A tryptophan side chain lies at this site on a bacterial acyltransferase, with an arginine and an aspartate close by.

Target sequence: MFRLKQFLYRNHYAKSMANSLYVYLIFLFHAVVNWLPGGVRVAFFRILLQQCGRHVFFDHNIYIKLPWLVSIGDSVVLNRGVEIYSDFFSKSMVRIGSGVRLAPNVQIHASGHELDSGEYLHQGAEVVIGSDVWVGASAIILSGVTIGEGCVVAAGSVVTESIPPYSLAAGVPAVVKKSISVVGNEL

Starting minibinder, 65 residues: SSAEEKRRRLEEMLEAMKERAERTGSDRAWAHYGAFKSAARILLGNDDQLEDDYEEVVRFYEESQ

The two are predicted to dock like this:
Amino acid sequence: MFRLKQFLYRNHYAKSMANSLYVYLIFLFHAVVNWLPGGVRVAFFRILLQQCGRHVFFDHNIYIKLPWLVSIGDSVVLNRGVEIYSDFFSKSMVRIGSGVRLAPNVQIHASGHELDSGEYLHQGAEVVIGSDVWVGASAIILSGVTIGEGCVVAAGSVVTESIPPYSLAAGVPAVVKKSISVVGNEL
Amino acid sequence: SSAEEKRRRLEEMLEAMKERAERTGSDRAWAHYGAFKSAARILLGNDDQLEDDYEEVVRFYEESQ
């Protein structure tokens, strides 16, 4: 009992210090890439991302806390100030399909916290953004959410529950407002 | 009408972005083209969405140039 308590106590402090160091180092990485030209910035992110398709643009002030837990498809634009948070312990993924735009200051949280413990336990669930999704400025996407293909999320929305494909969702919390028609393949 | 004019301009912008992406070969241009194409397919199919989002999509186009 006593030695197990000491081990858990030491392990808790070690994990806290390692996390603080990581957060500082990944911040420095983001600071450096932020003043690089867009093509070079994407190349650095591509090294760290789990997957990154072709034809991707990351604007300035992008923050991806755990890039190896983020997968991005083809033809994706992350506008200025987009932030993506995964959870190291649950290894919650963020998957972004092809043809996606995340407008300025969109936040994706595949991380969460358990309330009943008296201390934060990192809990996260995968977030999936389907293909051909347009997420409006300052929208927040929470843990465990799947946004179906072809959706529009209105600016300022807080998405707490999954959205079926081809839907407009808006509000805090976001709700499906209507279905979306898509012009045929002959554009 | 105003809606028909907006649709025609979206189609013109889409073609212009495609031409730029083909001419430059840049990942940035292809990224913007792909995202714009996705939005345009939605706006062209939904009159309400066209009116609500047209200006944002145009701004996205202009910022990509």

All structures and binding effects here are computed, not measured.

That tryptophan, target W134, meets binder A39 from helix 2 and V57 and F60 from helix 3. Binder helix 2 spans the site, from target H55 and F57, past D132, to the target's tail at I180 through L187. Each candidate is compared with the baseline, the best design so far.

The first candidate, S38T in helix 2, gives a predicted gain. Threonine keeps serine's hydrogen bonds to target D132 and the G99 backbone, and also touches target W134. Its extra methyl probably adds packing without sacrificing the hydroxyl. T38 joins the baseline.

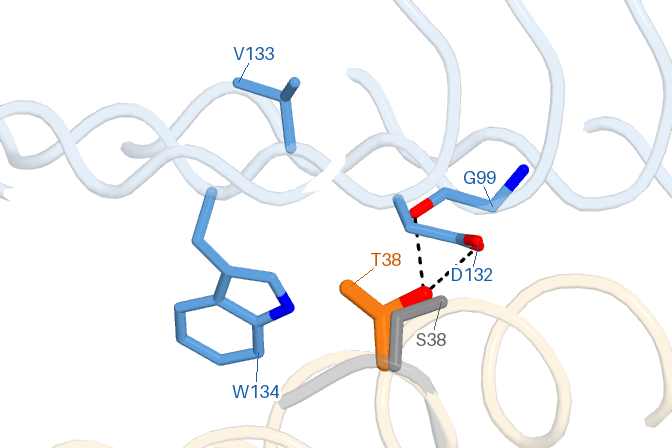
S38T, with the old side chain gray, the new one orange, and target G99, D132, V133 and W134 blue. Here and below, any dashes link polar atoms that lie close in one sampled model; the discussion ignores those that don't recur across predictions.

Combining K37R, R41F and I42T in helix 2 brings a large predicted loss. The candidate cannot be placed reliably, so only the old contacts guide us. Binder K37 and I42 rest on target L187 and V152 respectively, while R41 pairs with target D132 and hydrogen-bonds to the tail. Phenylalanine cannot replace that polar side chain, a plausible but unisolated cause.

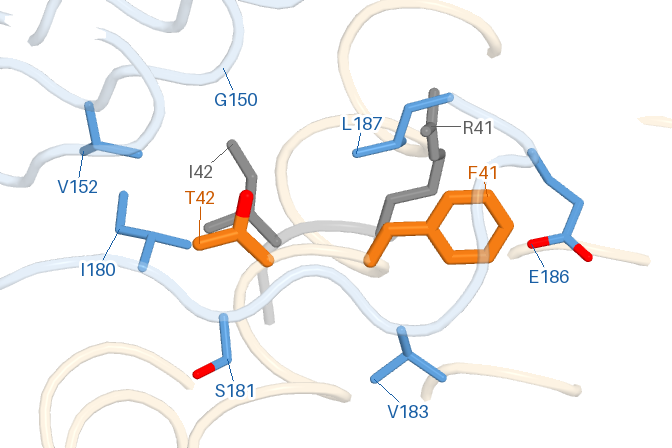
R41F and I42T near target V152, I180, V183 and L187.

With D53F and R59E in helix 3, predicted binding is much stronger. Binder D53 only grazes target V152, whereas F53 lies against both V152 and W134. Position 59 makes no lasting contact either way, so replacing a carboxylate with a ring beside this hydrophobic patch is the likelier explanation. Binder D48 loses its salt bridge to target K178, but both substitutions carry forward.

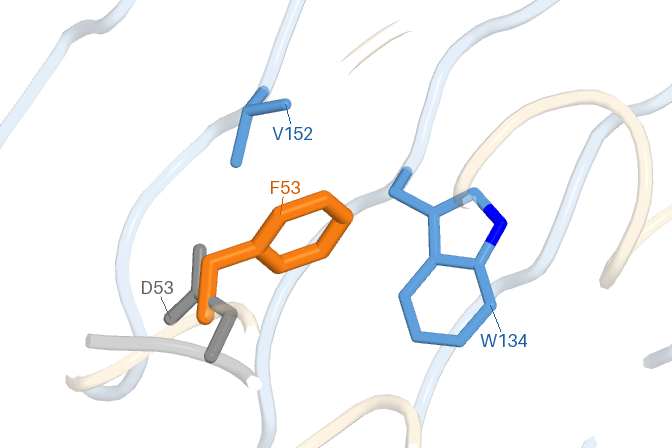
D53F beside target W134 and V152.

R41Y alone is predicted to be severely damaging. Binder R41 runs along target V182 to G184, hydrogen-bonding to their stretch of backbone; with tyrosine, no dependable complex emerges. A rigid, neutral ring seems a poor substitute for a long, flexible cation here.

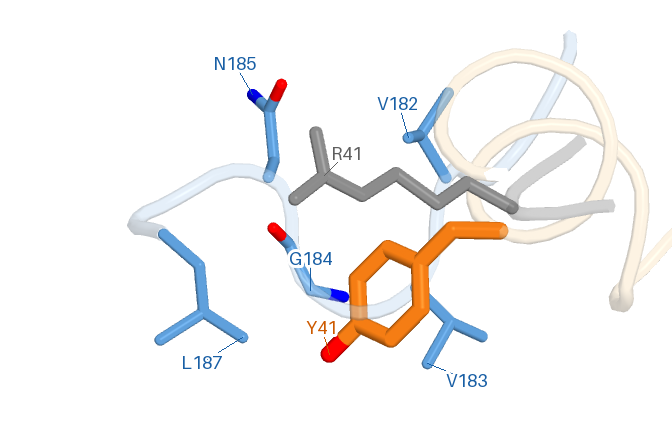
R41Y overlaid on the earlier pose, with target V182, V183, G184, N185 and L187.

H32F, in helix 2, is predicted to be tolerated, without benefit. Phenylalanine retains histidine's contact with target F57 and adds V77. Elsewhere, binder E63 gains a hydrogen bond to target N79 but approaches the like-charged target D59, so the effects may cancel. The baseline keeps H32.

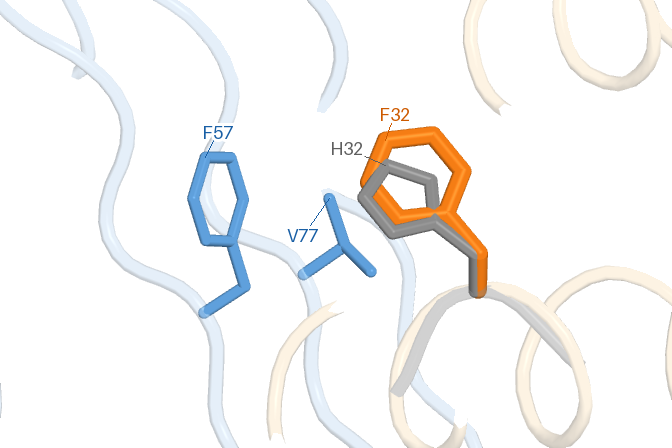
H32F beside target F57 and V77.

Together, K18R, K37R and N46Q leave predicted binding essentially unchanged. Binder R18 in helix 1 just brushes target L187. R37 hydrogen-bonds to the target backbone at N185 and L187, where lysine has no stable contact, and Q46 in the loop preserves asparagine's contacts with target I180 and S181. The added bonds bring no evident advantage, and the candidate is set aside.

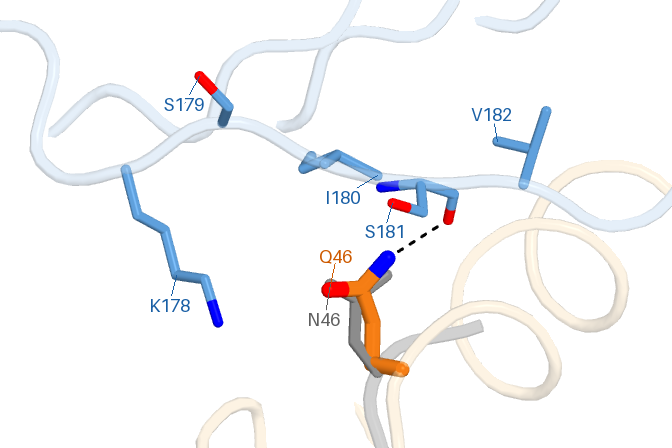
N46Q alongside target K178 through V182.

The candidate carrying A35G, N46Y and V57L underperforms badly in silico, and its placement is uncertain. In the baseline, binder A35 sits against target R101, N46 bonds to the target S181 backbone, and V57 touches target W134. Glycine might loosen helix 2, or either larger side chain might crowd its neighbours.

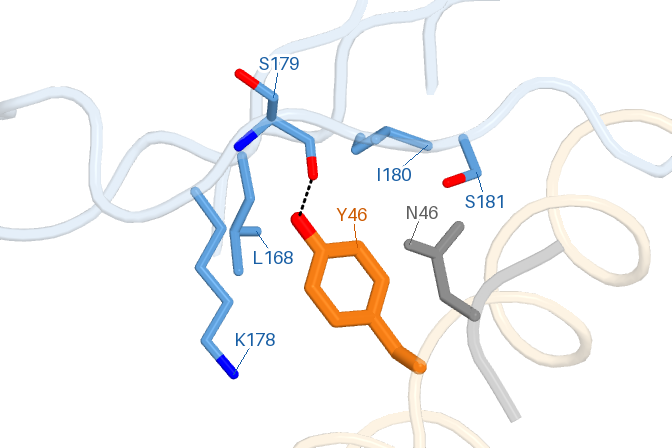
N46Y near target L168, K178, I180 and S181.

E56K in helix 3 produces a large predicted loss. Binder E56 forms a salt bridge with target R101 and leans on W134. The lysine variant has no trustworthy bound structure, but turning attraction to R101 into repulsion is a natural explanation.

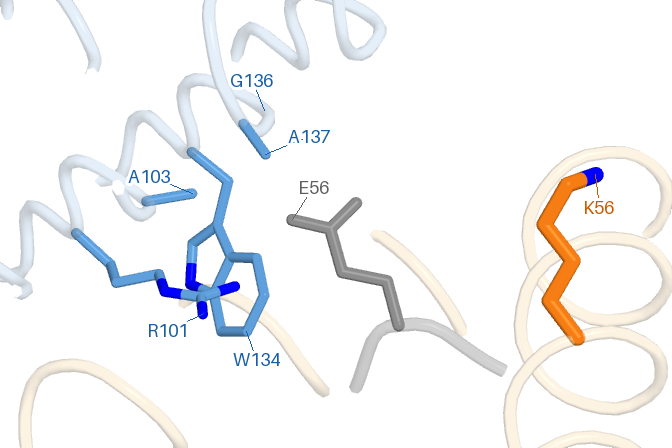
E56K overlaid on the earlier pose, with target R101, A103 and W134.

With R8E and H32R, the design is expected to be a far weaker binder, and no clear binding mode appears. Binder R8 in helix 1 has no persistent target contact, while H32 meets target F57. Arginine may suit that surface less than the rings of histidine or phenylalanine, though the charge reversal could also disturb the binder itself.

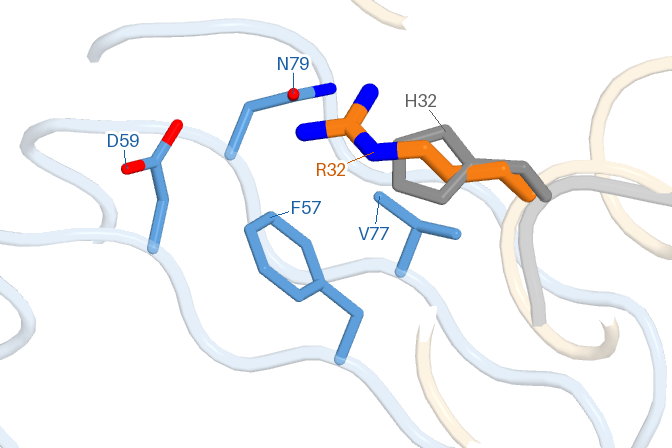
H32R among target F57, D59, V77 and N79.

The combination E11L, K37R and N46Q outperforms the baseline in silico. Binder L11 in helix 1 newly skims target L187, R37 gains a hydrogen bond to the target N185 backbone, and Q46 keeps the one to target S181. Binder D48 and L50 now engage target K178, and binder D27 bonds to target H55. Since K37R and N46Q are neutral alongside K18R, L11 may make the difference, though its faint contact hardly explains how. All three substitutions are retained.

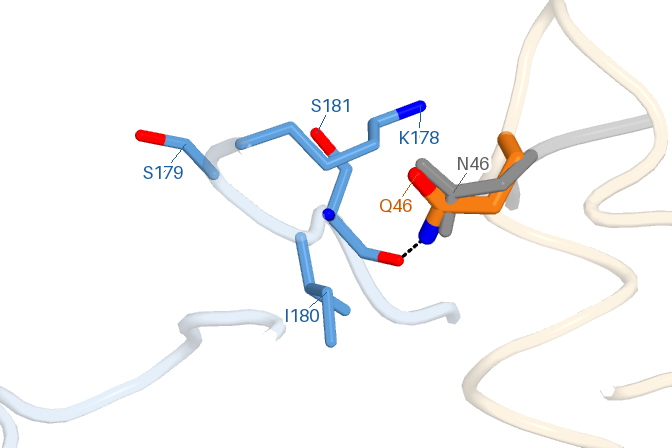
N46Q with target K178, S179, I180 and S181.

Predicted binding is much weaker with A31P, R41K and F60L, and the interface cannot be modelled convincingly. Each is suspect. Proline may distort helix 2 where alanine meets target V56 and F57. Lysine keeps the charge but lacks arginine's forked hydrogen-bonding group near target D132 and the tail. Leucine removes the ring covering target V77, R101 and W134.

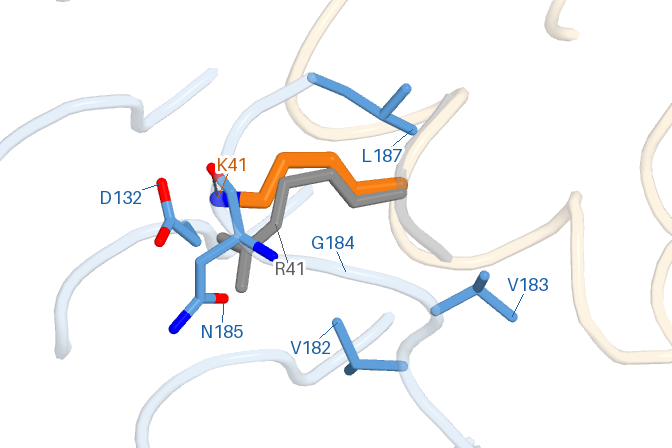
R41K with target D132, V183, G184 and L187.

G45Y, at the end of helix 2, gives a predicted loss. Glycine lightly touches target S181 to V183, whereas tyrosine lies along G184 to E186 and bonds to the E186 backbone. Meanwhile, binder R41 loses its hydrogen bonds to target V183, and R37 its bond to target N185. The ring apparently shifts the tail out of a better arrangement.

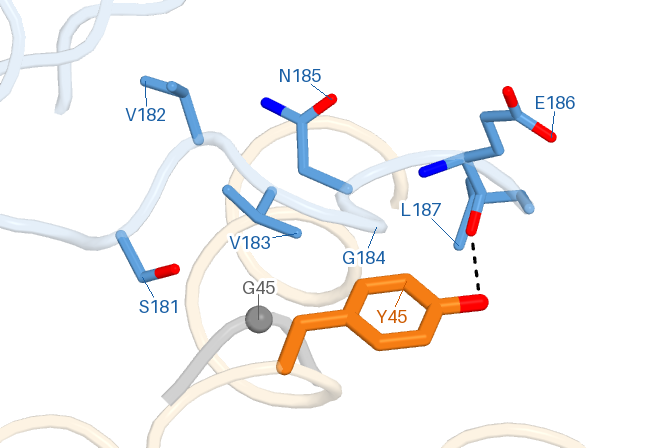
G45Y along the target's tail, S181 through L187.

L14V, A35E and A40K are jointly predicted to be very damaging. Binder E35 adds a salt bridge to target R101, which alanine only touches, but positions 14 and 40 both lose target L187. Hydrogen bonds from binder D27, R37 and T38 to target H55, N185 and D132 also disappear. The new ion pair seems unable to offset this wider disruption.

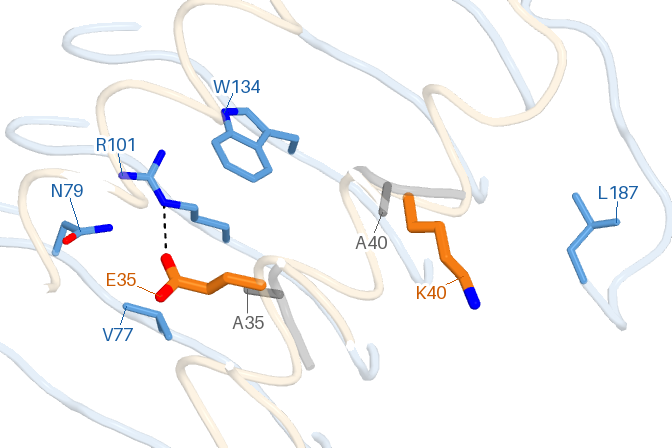
A35E and A40K with target V77, R101, W134 and L187.

R28N, early in helix 2, makes no appreciable difference to predicted binding. Either side chain lies against target F57, suggesting that this contact does not need arginine's charge. R28 stays.

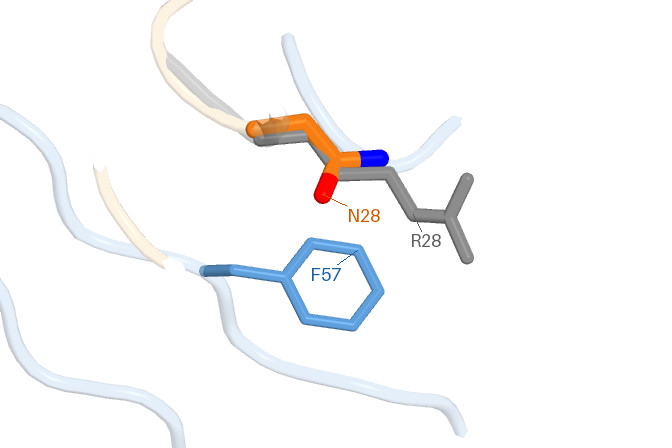
R28N next to target F57.

Pairing A35N with A40L leads to a large predicted loss and leaves the binder's position unresolved. Binder A35 fits against target R101, its backbone hydrogen-bonded to target W134, and A40 grazes target L187. Helix 2 may lack room for larger residues at one or both positions.

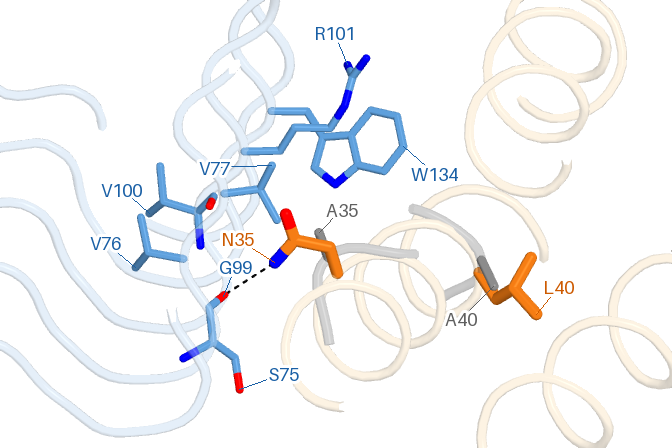
A35N and A40L with target S75, V77, G99, R101 and W134.

A candidate with A40D, L44F and E56I is expected to bind far more weakly, with no reliable geometry to inspect. Isoleucine cannot keep the salt bridge to target R101, which fits the E56K result. However, aspartate also brings charge near target L187, and phenylalanine enlarges a residue resting on target V183 and L187, so the cause remains open.

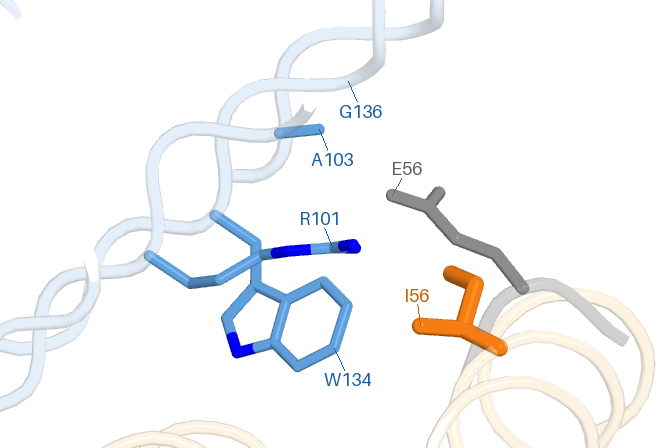
E56I overlaid on the earlier pose, with target R101, A103, W134 and G136.

The best design overall carries E11L, K37R, S38T, N46Q, D53F and R59E. Its interface is modelled with confidence, and predicted binding is much stronger than at the start.

Final sequence: SSAEEKRRRLLEMLEAMKERAERTGSDRAWAHYGAFRTAARILLGQDDQLEDFYEEVVEFYEESQ

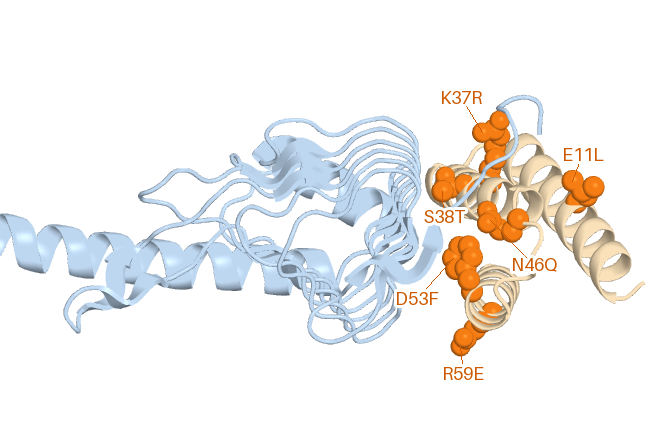
The whole final complex, with the target pale blue, the binder pale orange, and side chains that differ from the start as orange spheres.

The predictions favor a binder that surrounds target W134 with nonpolar surface, using A39, V57, F60 and a phenylalanine at 53 that also reaches target V152. Around this patch they favor threonine at 38 for target D132 and G99, glutamate at 56 opposite target R101, and arginine at 41 between target D132 and the tail. Binder I42 and L44 give the tail aliphatic packing, while R37 and Q46 hydrogen-bond to its backbone. Near target F57 there is some latitude, with asparagine accepted at binder 28 and phenylalanine at 32.

They disfavor an aromatic at binder 41, a positive charge at 56 and a bulky ring at 45. Alanines at 31, 35 and 40 also look worth keeping, although that evidence comes only from combined substitutions. Above all, they discourage adding contacts at the expense of the hydrogen bonds that already hold the target's tail.